# Designing a minibinder for nitrogen regulatory protein P-II

The target is nitrogen regulatory protein P-II from Bacteroidales: MKLLVVLSIKEYQERVASLLHDAGIKRFSVTDITGYKKKEENLGWFAANASNAKTNSIMLFSFVSKEIADKAITEIDSCNIETNNPFPVHAFVLDVENFSKLI

The starting binder has this sequence: SNFINVSPKLLDLLARIAAVTIVPEALEDGEEEEDDEYVVTLSNIRFYDDDGNYEDLPSYTVTVTLKEVREMKRALEAQAQ

Structure prediction before any mutation:
Amino acid sequence: MKLLVVLSIKEYQERVASLLHDAGIKRFSVTDITGYKKKEENLGWFAANASNAKTNSIMLFSFVSKEIADKAITEIDSCNIETNNPFPVHAFVLDVENFSKLI
Amino acid sequence: SNFINVSPKLLDLLARIAAVTIVPEALEDGEEEEDDEYVVTLSNIRFYDDDGNYEDLPSYTVTVTLKEVREMKRALEAQAQ
Repeated sequence: MKLLVVLSIKEYQERVASLLHDAGIKRFSVTDITGYKKKEENLGWFAANASNAKTNSIMLFSFVSKEIADKAITEIDSCNIETNNPFPVHAFVLDVENFSKLI
Repeated sequence: SNFINVSPKLLDLLARIAAVTIVPEALEDGEEEEDDEYVVTLSNIRFYDDDGNYEDLPSYTVTVTLKEVREMKRALEAQAQ
């Protein structure tokens, strides 16, 4: 059992989801990532205008077999190359058993 | 075994991995400090188990230093090799 983690800009969400589905991943989580440099991004105007917060990136993740994870990595790498993507999609495969040891 | 259940450690790891996308590419020199802090939030989190069940989680926020982000990026790059 592996944990596949995929990082992308939000603009690519639909394409990345399609790549994962084509690799055989039926279920995956998508979460929004927002963040700020604390010294510059904690201005009062931001707190007062929380509705204006922007999501820069997303993370998709799923528990998959090694074979499916490897296929997803290959699809993502091919897509990055074929599209000459200035904001490449990044994918990482984590061993769930090794993660347990990080307790 | 609890490694399939959403644990605080797994959620924290995911947030720290996500921080790699928030920190801009390194500047030339001296403009960023290793102890500069970034606030990273994951939202709309749905965590699936092996059986297709899921748990919806509230937003999770972590504060990380530039040093921590660089260490995570290095670790992820080494794993990709």

All structures and outcomes here are predictions from a structural model, unverified by experiment.

## L76K

What happens when lysine replaces leucine in the binder's second helix? Predicted binding is about the same with L76K. Both side chains rest against target F92, perhaps because lysine's long hydrocarbon stem can stand in for leucine. The starting design remains the incumbent, the best so far.

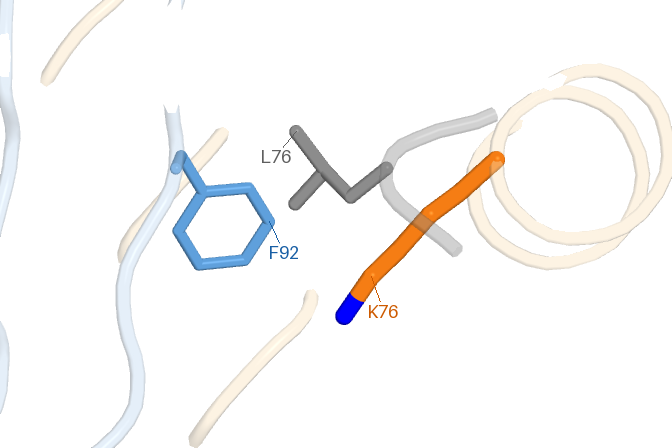
L76K is shown beside target F92, with the old side chain gray, the new one orange and the target's residues blue. In every panel, a dashed line is a polar contact in that particular model; the discussion ignores those that don't recur across predictions.

## V39F

How does a phenylalanine fare in the binder's first strand? V39F is predicted to be harmless but no improvement, and is left behind. The backbone hydrogen bond to target Y36 and the contact with target K38 persist. Phenylalanine also leans on Y36, without evident benefit.

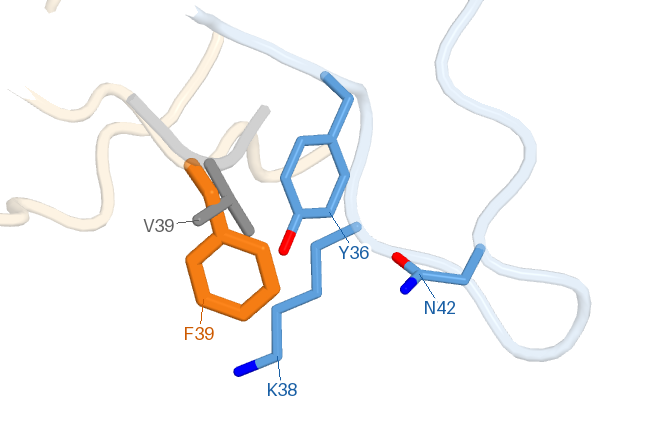
V39F is shown with target Y36, K38 and N42.

## E37W

Suppose a glutamate in that strand becomes tryptophan: what follows? E37W performs about as well as the incumbent in silico and is not kept. The salt bridge to target K38 disappears, while the backbone hydrogen bond and packing with that lysine survive. The charge pair seems dispensable, though new contacts from binder L14 and I17 may compensate.

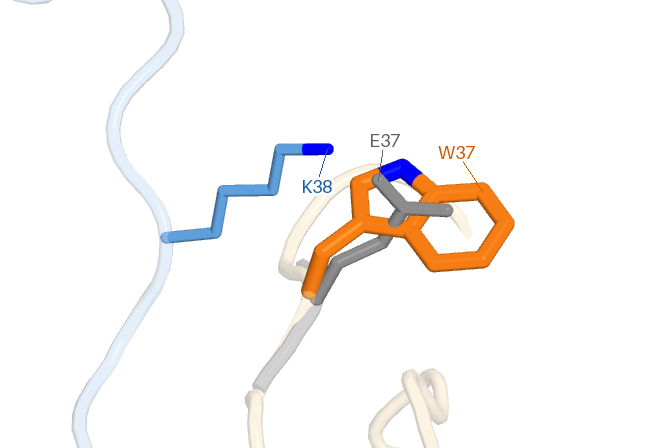
E37W is shown beside target K38.

## T21V

What comes of trading a hydroxyl for a methyl in the first helix? T21V is predicted to stabilize the complex and becomes the incumbent. Threonine touches target L7, whereas valine also reaches target H90 and F92. A fully nonpolar side chain probably suits this largely hydrophobic patch of sheet.

The binder also shifts. Its L14 gains target V5 and its I17 gains target F92 and L94, while its L13 and I22 leave target F99 and G35, respectively. The benefit may therefore extend beyond the edited residue.

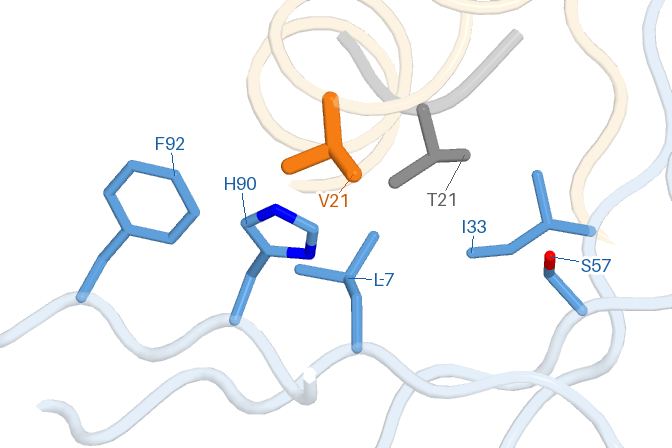
T21V is shown among target L7, I33, S57, H90 and F92.

## E28D

Does the length of an acidic loop residue matter? E28D leaves predicted binding essentially level, so the incumbent stays. Glutamate forms a salt bridge with target K39, while the shorter aspartate has no lasting partner on the target. That bridge may be worth little, or a new contact between binder Y38 and target W45 may offset its loss.

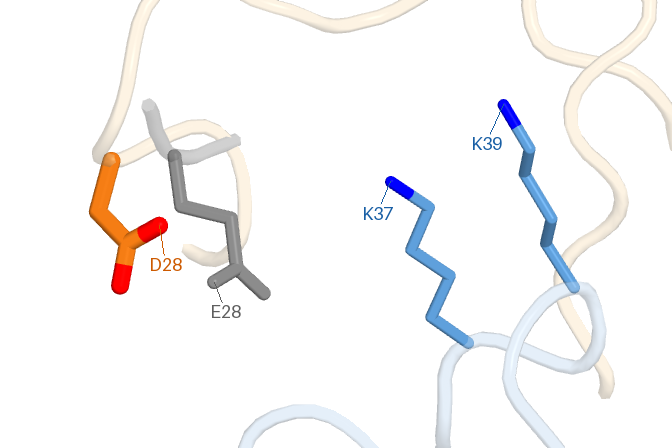
E28D is shown with target K37 and K39.

## D49Q

What if an aspartate in the second strand becomes glutamine? By the model, the D49Q mutant is more likely to bind, and it takes over as incumbent with T21V retained. Either residue only grazes target R27. The edit removes a negative charge, but the contacts do not explain the gain.

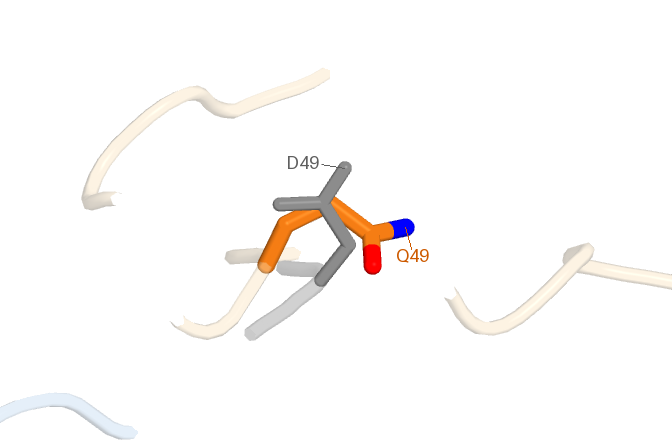
D49Q is shown with no target residue near enough to draw.

## I17V

How does the first helix respond to a smaller branched residue? I17V is predicted to be neutral and is not carried forward. Isoleucine lies against target V5, F92 and L94, and valine gives up L94. The remaining hydrophobic contact appears sufficient.

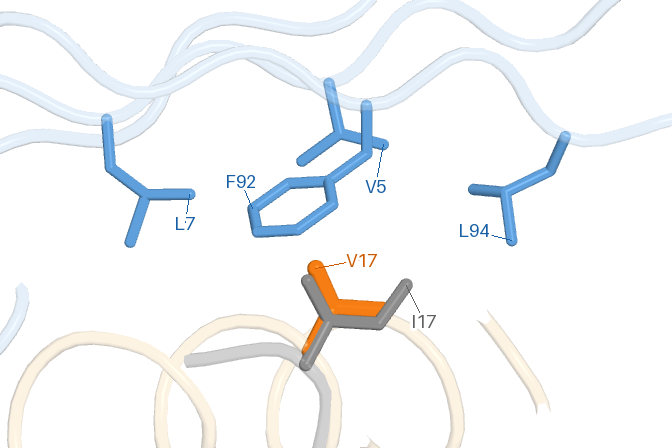
I17V is shown among target V5, L7, F92 and L94.

## T63Y

What does a tyrosine do in the fourth strand? In silico, T63Y roughly ties with the incumbent, which stays. Threonine only brushes target K38, and tyrosine makes no sustained contact, suggesting that this position lies at the fringe of the interface.

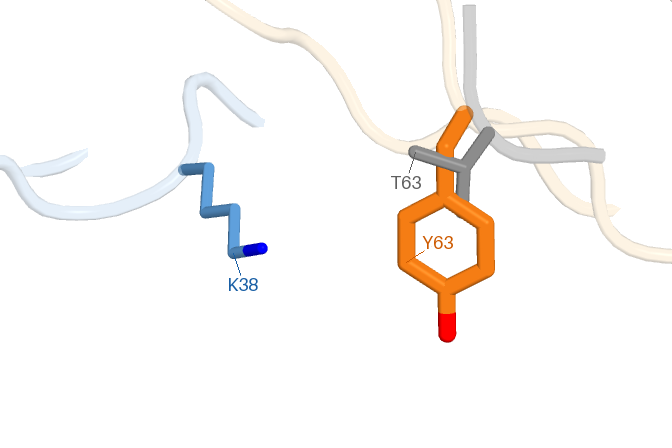
T63Y is shown with target K38.

## L14F

What happens when a leucine in the first helix turns aromatic? Predicted binding is weaker with L14F, so leucine stays. Leucine nestles against target V5, M59 and F61, while phenylalanine exchanges V5 for target L3. Binder L13 and I17 both lose target L94, although binder L42 gains M59. This particular ring may disturb how the helix sits on the sheet.

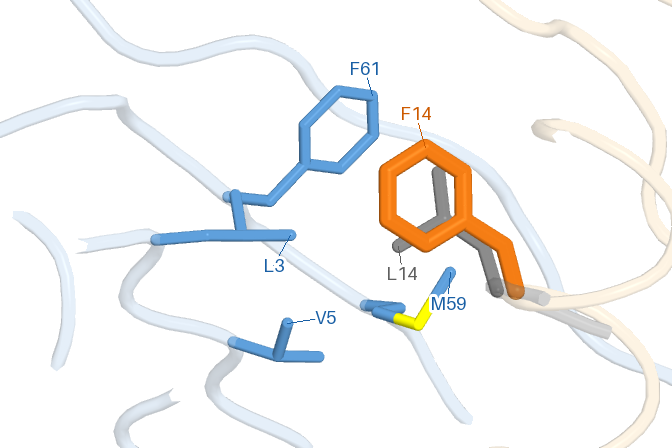
L14F is shown among target L3, V5, M59 and F61.

## T41R

Does a long, positive side chain in the first strand change anything? The T41R mutant is about as likely to bind as the incumbent, by the model, and is set aside. Threonine and arginine make the same backbone hydrogen bond with target T34. Such strand pairing uses main-chain atoms, which probably explains the tolerance.

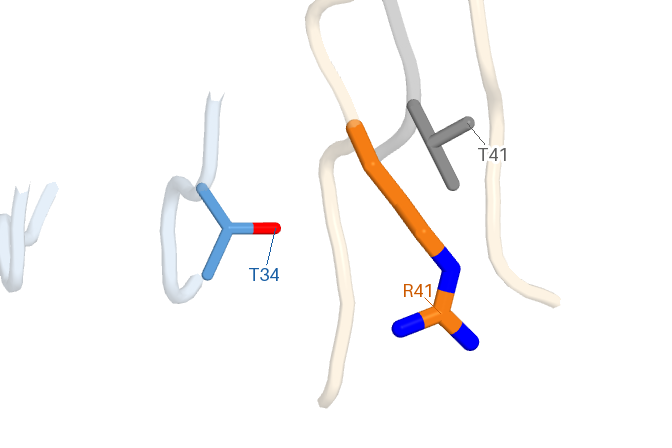
T41R is shown beside target T34.

## L76W

Back in the second helix, how does tryptophan compare with leucine? L76W is predicted to destabilize the complex and is dropped. The incumbent's leucine touches target F92 and L94, but tryptophan keeps only F92. Since flexible lysine is tolerated here in the starting design, the difficulty may be the rigid bulk of the indole ring.

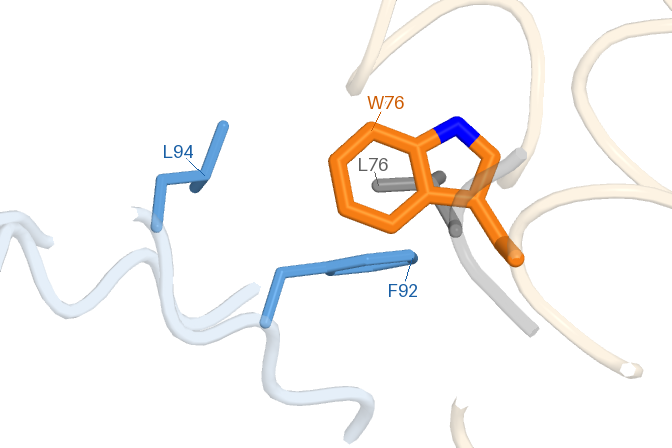
L76W is shown with target F92 and L94, the old binder overlaid on the new pose.

## Y38L

What follows when a tyrosine in the first strand becomes leucine? Y38L underperforms in silico, leaving the incumbent in place. Tyrosine lies against target K37 and W45, whereas leucine meets target Y36 instead. Elsewhere, binder I22 gains target G35 and binder I17 loses target L94. A broad ring plausibly covers the lysine stem and the tryptophan in a way leucine cannot.

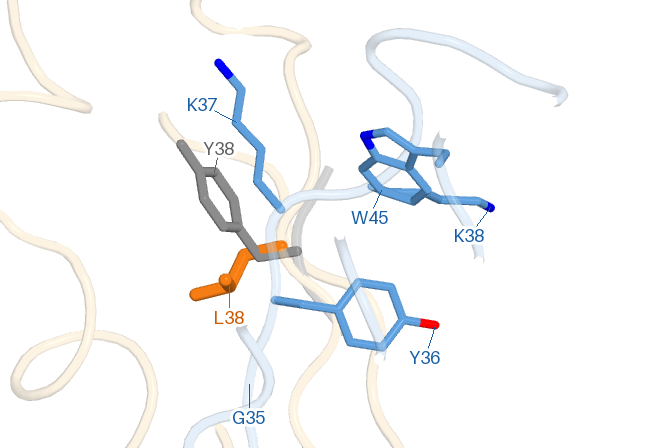
Y38L is shown with target G35, Y36, K37, K38 and W45.

## L14Y

And what of tyrosine at position 14 of the first helix? L14Y is predicted to be harmless, though it does not displace the incumbent. Tyrosine keeps target F61 and trades target V5 and M59 for L3. Other contacts rearrange: binder I17 replaces binder F47 against target F61, for example, and binder V21 loses target H90.

Ring size alone therefore cannot explain the phenylalanine result. The two aromatics seem to settle differently, and the contacts leave unclear why tyrosine is tolerated.

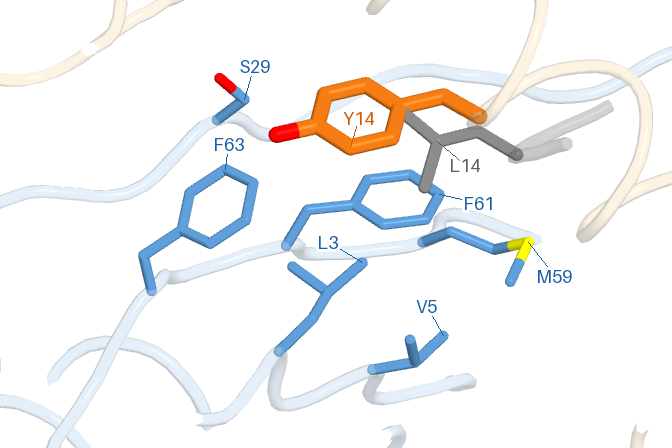
L14Y is shown among target L3, V5, S29, M59, F61 and F63.

## I45V

What is the effect of shortening an isoleucine in the loop after the first strand? I45V is predicted to be harmful, and isoleucine is retained. Both residues touch target T31, so the contacts offer no explanation. The same substitution is neutral at binder position 17, a reminder that even a conservative edit depends on its setting.

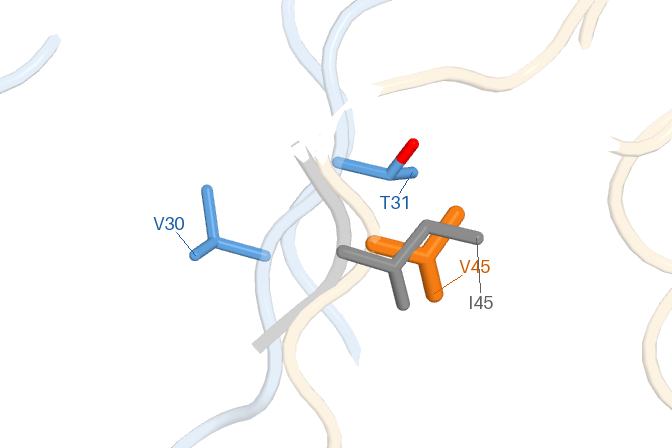
I45V is shown with target V30 and T31.

## N44T

Next door in that loop, how does threonine compare with asparagine? Predicted binding hardly moves with N44T, and the incumbent stands. Each residue forms a hydrogen bond with target D32, so either small polar side chain appears to serve.

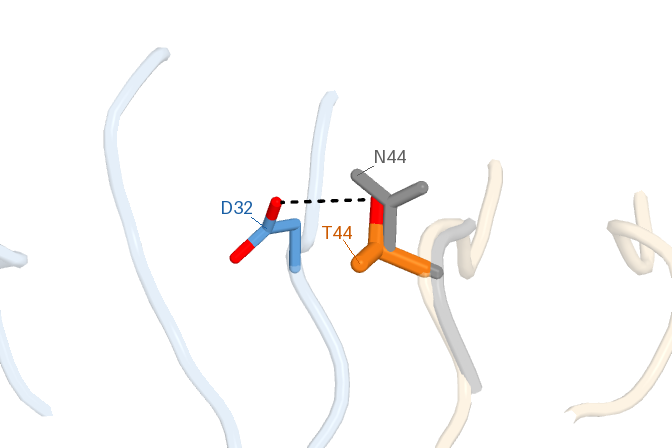
N44T is shown beside target D32.

## A26L

What happens when an alanine late in the first helix grows into leucine? A26L outperforms the incumbent in silico and is kept. Alanine touches target W45, while leucine instead reaches target G35, Y36, A53 and K54. The longer nonpolar side chain probably fills space between the target's strand and a neighboring loop.

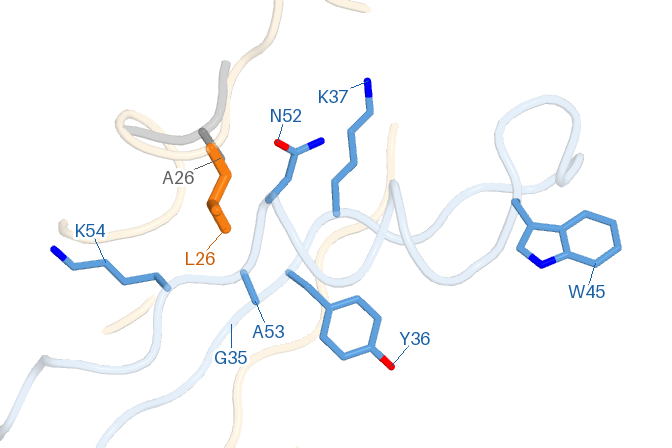
A26L is shown among target G35, Y36, K37, W45, N52, A53 and K54.

## T21V+D49Q+A26L

The best design overall carries T21V+D49Q+A26L and, by the model, is far more likely to bind than the starting design.

Its sequence is: SNFINVSPKLLDLLARIAAVVIVPELLEDGEEEEDDEYVVTLSNIRFYQDDGNYEDLPSYTVTVTLKEVREMKRALEAQAQ

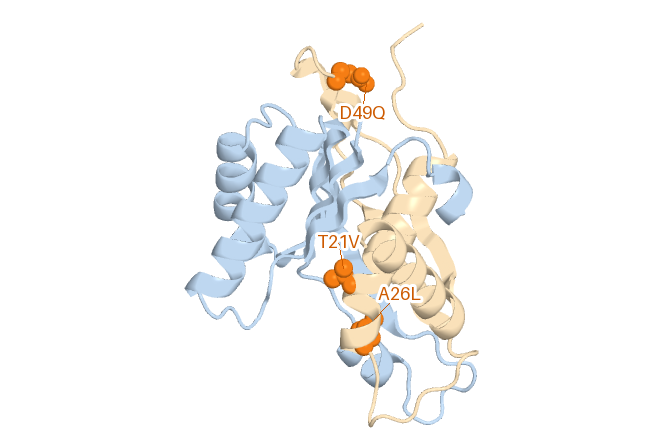
The final complex is shown with the target pale blue, the binder pale orange and the side chains of T21V+D49Q+A26L as orange spheres.

So what does this target want from a binder? The predictions favor a helix that lays nonpolar side chains across the target's sheet. Binder L14 meets target V5, M59 and F61; binder I17 meets target V5, F92 and L94; and binder V21 meets target L7, H90 and F92. Valine is preferred to threonine at position 21, and leucine to alanine at position 26, where it reaches the target's loop.

Beside the helix, the favored design pairs its backbone with the target's, through binder E37, V39, T41 and S43 opposite target K38, Y36, T34 and D32. Side chains appear fairly interchangeable at binder positions 37, 39 and 41, and either polar residue tried serves at 44. The model is more particular about tyrosine at 38 and isoleucine at 45, and it prefers glutamine to aspartate at 49 for no visible reason.

The predictions argue against phenylalanine at binder position 14, tryptophan at 76, leucine at 38 and valine at 45. They are more forgiving of a lost salt bridge at 28 or 37, which suggests putting well-fitted hydrophobic packing and intact strand pairing ahead of any individual charge pair.